Side-chain replacements in a nanobody designed against a TerB family protein

The starting design was a 123-residue nanobody (VHH), modeled against a largely helical bacterial tellurite resistance protein of the TerB family. All structures and binding effects described here were computed, and none was tested experimentally.

Target sequence: MTQPQREALFDLLTLSIYADAHISLTEERLLESAFIAEGWDSEYPKSLFIDESFARAREMAESDDSIFDYINERAQVFTTKTAQKEVLGVVKGILKSDGETPEENEFYSLLVQALPKAK

Starting nanobody: QVQLVESGGGLVQAGGSLRLSCAASGSTRRILSMGWYRQAPGKERELVAAITINGNTNYADSVKGRFTISRDNAKNTVYLQMNSLKPEDTAVYYCNFQQFLFRGRRFRSINYWGKGTPVTVSS

Structure prediction before any mutation:
């Protein structure tokens, strides 16, 4: 995953915590799931990005329109089949650990439909 | 709160073409996907073609290469261009729009359906 893709995945996962009552993630698992625990390659401070991601997620979770737009916008960076498979695999793993069927989960469904055409 | 109106169906000879249209009105924000389904007498309704918000398309194997789905975002309209029609394509064609909702701190989706437009392909 590229740095923009790791950031987008982290933003999607933080949103899911506020917007999907049955998704449960510790901060440690969140960082590992988004590949930012070990894979930060930006001049922007990681700790500031994390704080801002939580703040954005809280704000975006206030309305249907903002949630829809946010997920759709963040999904656009996953432009290859490999990246899309990896992102969907992460979300599936989280849902399964919470006892969900990923293909029936509406956050997962929205993400699948929001992904761009893979190259 | 989305109303769907299909048009463009009718009777056509095998090998002919039809263009179906489906116009959406009402609260047309947050549309995830648009599509066409069909149901022949005595058969289950089946997906024909779908297009997502980002332009990804999906076709039933039986129509690949003959049918093309497209959309006009400004008009909230989805089209199905049906070429090289066969008697097996005879069915009622239904338009579907899928809308995203967030309610009760849960992600939701709603499917809206048109009343259907009949297509008859004679041999």
């Amino acid at each position: 995953m590229t740095q923009p893709q790791r950031e987008a995945l982290f933003d999607l996962l933080t949103l899911s915590i506020y917007a999907d009552a049955h998704i449960s993630l510790t901060e440690e698992r969140l960082l590992e799931s988004a590949f930012i625990a070990e894979g930060w390659d930006s001049e922007y401070p990681k700790s500031l990005f994390i704080d801002e991601s939580f703040a954005r997620a809280r704000e975006m979770a206030e309305s249907d329109d903002s949630i829809f737009d946010y997920i759709n916008e963040r999904a656009q960076v996953f432009t290859t089949k490999t990246a899309q498979k990896e992102v969907l695999g992460v979300v599936k793993g989280i849902l399964k650990s919470d006892g969900e069927t990923p293909e029936e989960n509406e956050f997962y469904s929205l993400l699948v439909q929001a992904l761009p055409k893979a190259k | 709160q989305v109303q769907l109106v299909e048009s463009g169906g009718g009777l056509v000879q095998a090998g002919g073409s039809l263009r179906l249209s489906c116009a959406a009105s009402g609260s047309t924000r947050r549309i995830l996907s648009m599509g066409w389904y069909r149901q022949a007498p005595g058969k289950e309704r089946e997906l024909v073609a779908a297009i997502t918000i980002n332009g990804n398309t999906n076709y039933a194997d039986s129509v690949k290469g003959r049918f093309t789905i497209s959309r006009d975002n400004a008009k909230n309209t989805v089209y199905l261009q049906m070429n090289s029609l066969k008697p097996e394509d005879t069915a009622v064609y239904y338009c579907n729009f899928q809308q995203f909702l967030f309610r009760g701190r849960r992600f939701r989706s709603i499917n809206y359906w048109g009343k259907g437009t009949p297509v008859t392909v004679s041999s």

Residues are numbered sequentially along each chain, without an antibody numbering scheme. The nanobody's CDR1 lay against the target's D64, D65 and F68, while CDR2 reached the stretch from A114 to K117. From CDR3, F100, F102 and F107 covered a mostly nonpolar surface that included the target's A19, I67, F68, I71 and L110. Each mutant was made from, and compared with, the best design up to that point, called the baseline.

1. The replacement Q98→L altered a CDR3 glutamine that was hydrogen-bonded to the target's Q113. For this mutant, predicted affinity improved, and it became the baseline. Leucine only grazed Q113. Elsewhere, the binder's F107 gained contact with the target's S16 and left I71, while N54 lost its hydrogen bond to the target's N72 and F102 its backbone bond to D64. These changes did not explain the gain, but the glutamine's bond was evidently dispensable.

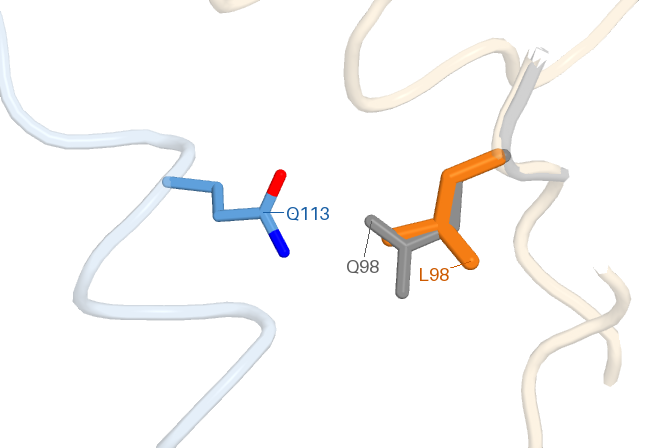
Q98→L beside the target's Q113, with the old side chain in gray, the new one in orange and target residues in blue. Here and below, any dashes link polar atoms that lie close in one sampled model; the text follows the consensus of the predictions, so the two can differ.

2. In CDR2, N56→D changed an asparagine that bonded to the backbone of the target's L115 and rested against K117. The mutant was predicted to lose much of its affinity and was discarded. It could not be placed reliably on the target. Aspartate lacks the amide that lets asparagine donate a hydrogen bond to a backbone carbonyl, which may have outweighed any attraction to the nearby lysine.

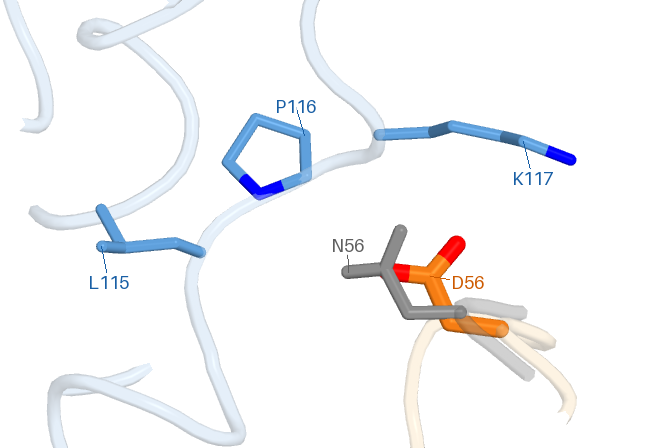
N56→D with the target's L115, P116 and K117.

3. F100→L and F102→I were introduced together in CDR3. Both rings had touched the target's D64 and I67, with F100 also reaching F68 and L110, and F102 reaching A19. The prediction was far worse than for the baseline, which was retained. No dependable binding arrangement emerged. The smaller aliphatic side chains may have left the surface poorly filled, although the loss could not be assigned to either replacement alone.

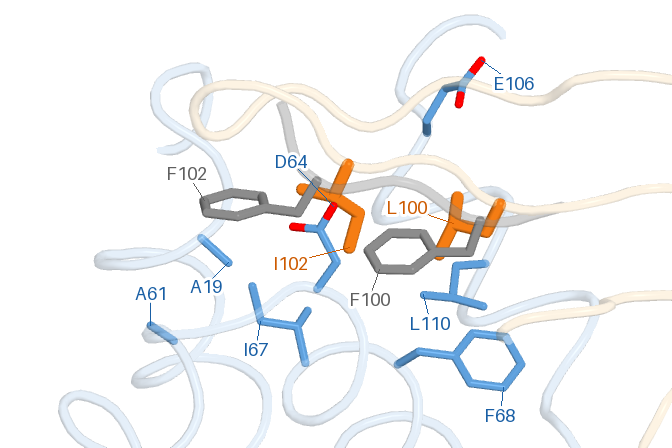
F100→L and F102→I among the target's A19, A61, D64, I67, F68, E106 and L110.

4. L32→I exchanged one isomer for another at a CDR1 position touching the target's F68, L110 and Q113. Relative to the baseline, modeled binding was essentially unchanged, and the replacement was not adopted. Isoleucine kept L110 and Q113 but gave up F68, while the binder's I53 gained contact with the target's N72. The site appeared to accept either nonpolar shape.

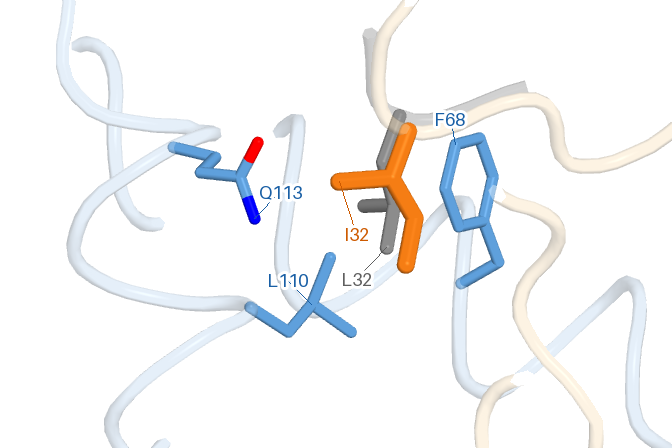
L32→I with the target's F68, L110 and Q113.

5. N54→G removed a CDR2 side chain that bonded to the backbone of the target's A114 and lay against L115. Computed affinity rose sharply, and this mutant, which also carried Q98→L, became the baseline. The backbone of G54 formed hydrogen bonds with the target's backbone at Q113 and K117, and the binder's T52 gained one to the backbone of Q113. Glycine's small size and conformational freedom probably let the loop settle close enough for the main chains to pair.

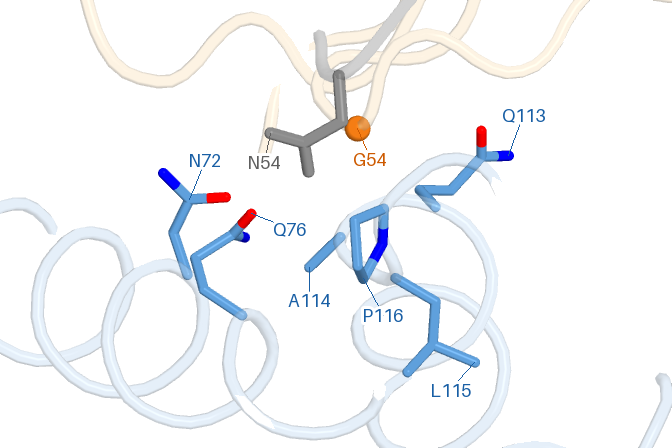
N54→G with the target's N72, Q76 and Q113 through P116.

6. R30→H in CDR1 was combined with S109→N in CDR3. The arginine had formed salt bridges with the target's D64 and D65 and leaned on F68, while the serine had bonded to the target's E106. The mutant was expected to bind far more weakly, so neither replacement was kept. H30 touched the same residues and hydrogen-bonded to D65 but made no salt bridge, and N109 contacted E106 and bonded to it through the backbone. Loss of positive charge beside the aspartates was a plausible cause, though a contribution from N109 could not be excluded.

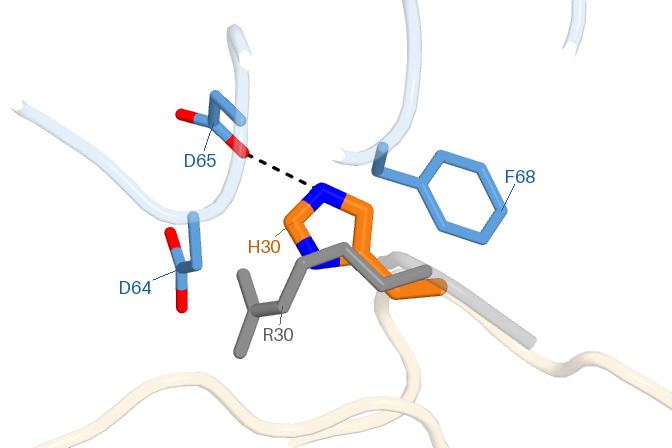
R30→H with the target's D64, D65 and F68.

7. R29→S shortened a CDR1 residue that lay against the target's D65 and formed a salt bridge with it. Predictions put this mutant about level with the baseline, which stayed in place. Serine made only marginal contact with D65. The salt bridge therefore seemed to add little, perhaps because R30 already paired with the same aspartate.

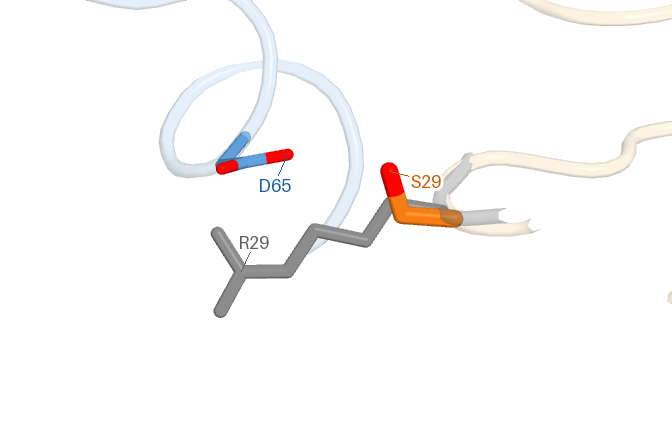
R29→S beside the target's D65.

8. T52→Q lengthened a CDR2 residue that touched the target's Q113 and bonded to its backbone. Against the baseline, estimated binding remained much the same, and threonine was retained. Glutamine still touched Q113 but lacked the hydrogen bond, and the backbone bond from the binder's G54 to the target's K117 also disappeared. Neither bond appeared essential.

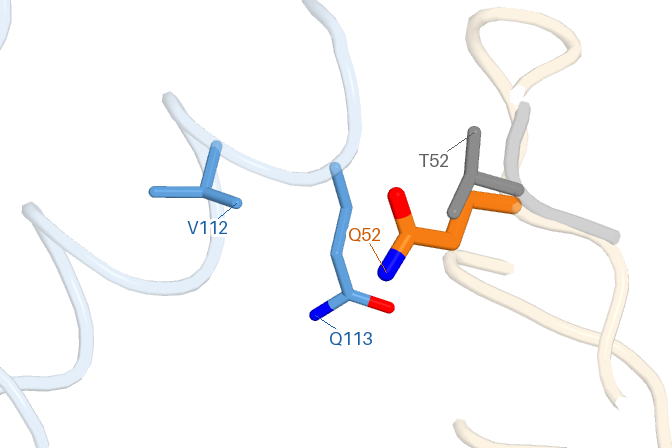
T52→Q with the target's V112 and Q113.

9. S33→D placed a carboxylate at a CDR1 position where serine, in this baseline, only brushed the target's Q113. For this mutant, modeled affinity fell steeply, and it was set aside. D33 did hydrogen-bond to Q113, and the binder's I53 and R105 found new contacts. However, L32 lost the target's L110, T52 lost its bond to Q113, and R106 left H22. The cost of stripping water from a charged group, together with these shifts, may have exceeded the value of the new bond.

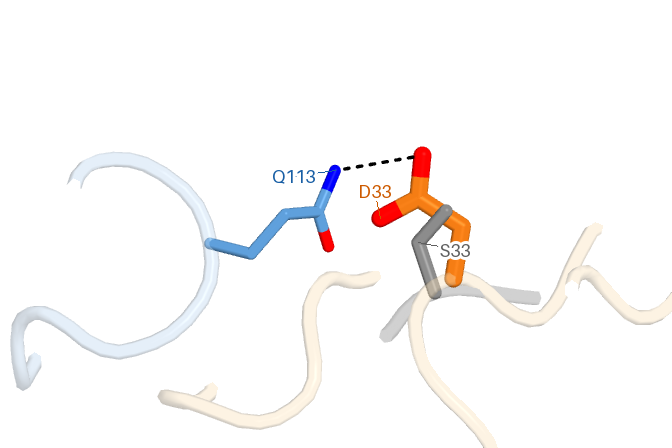
S33→D beside the target's Q113.

10. R30→F put an aromatic ring in place of the arginine that paired with the target's D64 and D65 and touched F68. A large loss of affinity was predicted, and the baseline stood. The ring contacted D65 and F68 but could form no salt bridge. The binder's L32 and I53 both lost F68, although F102 gained it. Together with the histidine-containing mutant, this suggested that the acidic patch favored a positive charge at position 30.

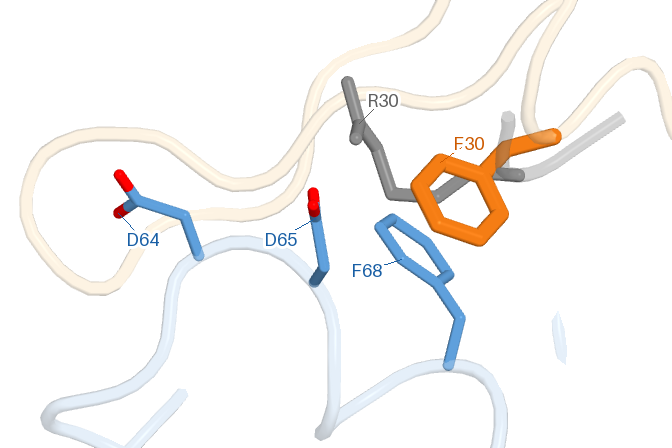
R30→F with the target's D64, D65 and F68.

11. F100→Y added a hydroxyl to the CDR3 ring seated among the target's D64, I67, F68 and L110. The computed result was far worse, and phenylalanine was kept. Of those partners, tyrosine held only L110, and the binder's R106 also lost the target's H22. The pocket probably offered the hydroxyl neither room nor a bonding partner, displacing the ring.

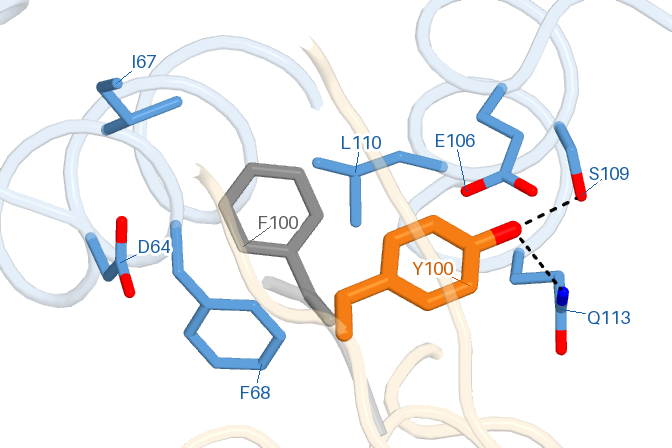
F100→Y among the target's D64, I67, F68, E106, S109, L110 and Q113.

12. L32→I was revisited together with F102→R. The leucine had touched the target's F68 and L110, while the phenylalanine had lain against A19, D64 and I67, with a backbone bond to D64. Relative to the baseline, predicted binding improved, and both replacements were carried forward. R102 preserved that backbone bond and the contacts with A19 and I67. It added a salt bridge to D64, which R30 gave up, and hydrogen bonds to the target's backbone at A19 and A61. I32 touched L110 and Q113. Because L32→I alone had been neutral on an earlier baseline, arginine was the likelier source of the gain, its long stem suiting the nonpolar surface and its charged tip the polar rim.

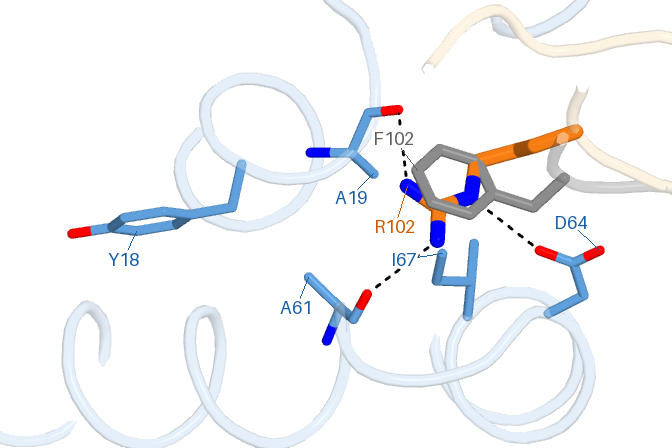
F102→R with the target's Y18, A19, A61, D64 and I67.

13. S33→L introduced a larger, nonpolar residue where serine now hydrogen-bonded to the target's Q113. For this mutant, expected affinity declined, and it was not kept. Leucine scarcely reached Q113, and a new salt bridge between the binder's R29 and the target's D69 did not compensate. Since aspartate had fared poorly despite bonding to Q113, the position seemed to favor a small, uncharged residue.

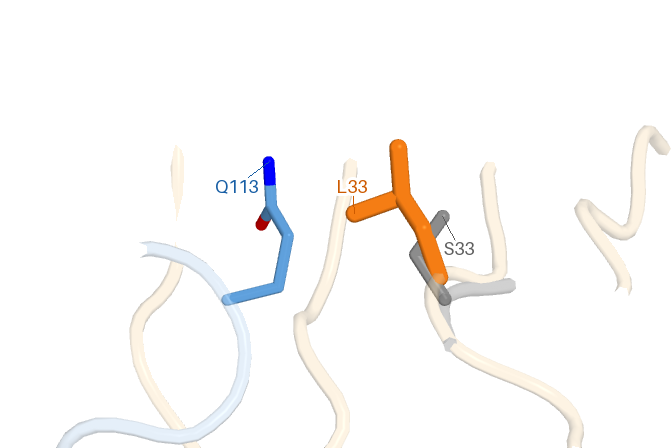
S33→L beside the target's Q113.

14. F107→V reduced a CDR3 ring that spanned the target's A19, D20, I67, I71, E106, F107 and L110. The mutant was predicted to lose affinity heavily, leaving the baseline unchanged. Valine reached only E106, and the binder's neighboring R106 lost its salt bridge to the target's D20. Valine was most likely too short to fill this broad, largely hydrophobic pocket.

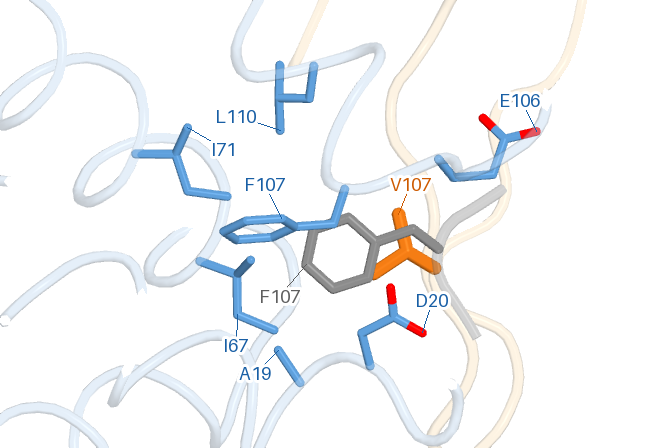
The binder's F107→V among the target's A19, D20, I67, I71, E106, F107 and L110.

15. I32→K brought a positive charge to the CDR1 position touching the target's L110 and Q113. Modeling rated the mutant worse than the baseline, and isoleucine remained. Lysine kept both contacts, reached F68 and formed a salt bridge with the target's E106. In CDR3, however, R106 lost its salt bridge to D20 and F107 lost L110. The charged side chain may have disturbed that loop in a setting better suited to leucine or isoleucine.

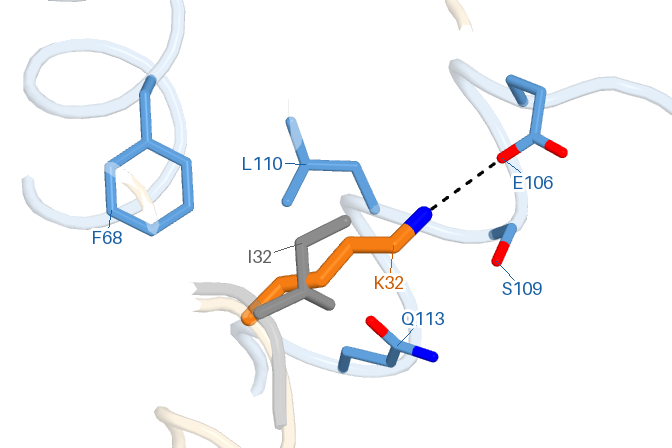
I32→K with the target's F68, E106, S109, L110 and Q113.

16. R29→Y substituted an aromatic residue for the CDR1 arginine paired with the target's D65. Compared with the baseline, computed binding deteriorated greatly, and the replacement was dropped. Tyrosine rested against D65 without a salt bridge. Serine had lost the same bridge without penalty on an earlier baseline, so the rigid bulk of the ring was a more plausible cause, though the contacts did not establish this.

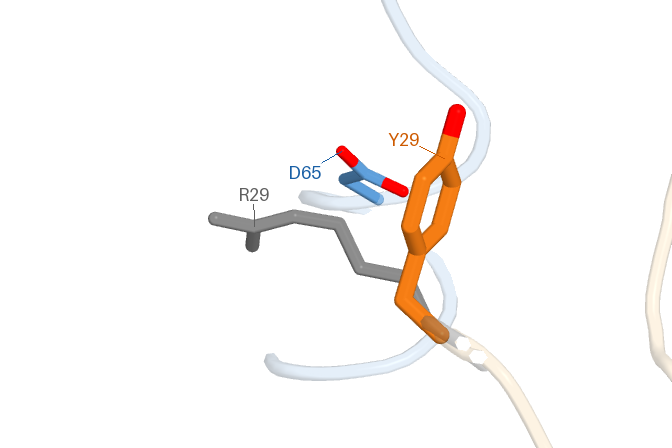
R29→Y beside the target's D65.

The best design overall was mutant 12, carrying L32→I, N54→G, Q98→L and F102→R. Its interface was modeled with confidence, and it was predicted to bind far better than the starting nanobody.

Final nanobody: QVQLVESGGGLVQAGGSLRLSCAASGSTRRIISMGWYRQAPGKERELVAAITIGGNTNYADSVKGRFTISRDNAKNTVYLQMNSLKPEDTAVYYCNFLQFLRRGRRFRSINYWGKGTPVTVSS

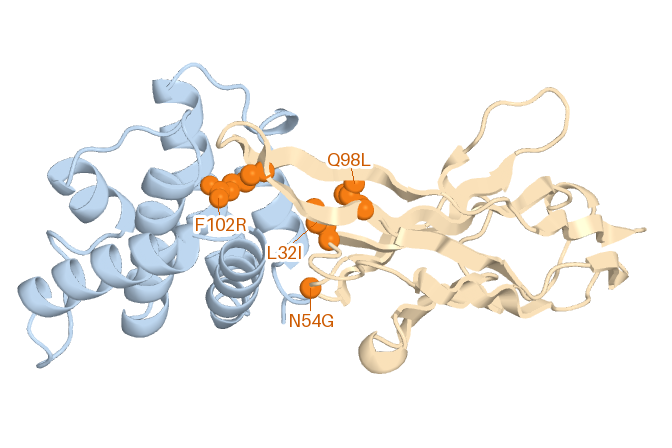
The final complex, with the target in pale blue, the binder in pale orange and the side chains that differ from the start as orange spheres.

The predictions favored a binder that covered the target's I67, F68, I71 and L110 with phenylalanines at positions 100 and 107, supported by leucine or isoleucine at 32. Along the acidic rim at the target's D64 and D65, they favored arginine at binder position 30 and probably at 102. Against the target's Q113 to K117, they preferred glycine at 54 for a close backbone approach, asparagine at 56 and a small, neutral serine at 33, with leucine over glutamine at 98. Position 52 tolerated glutamine and position 29 tolerated serine. The changes to avoid, by these predictions, were a hydroxyl on ring 100, a small side chain at 107, aspartate at 33 or 56, leucine at 33, lysine at 32, and an aromatic ring at 29 or 30.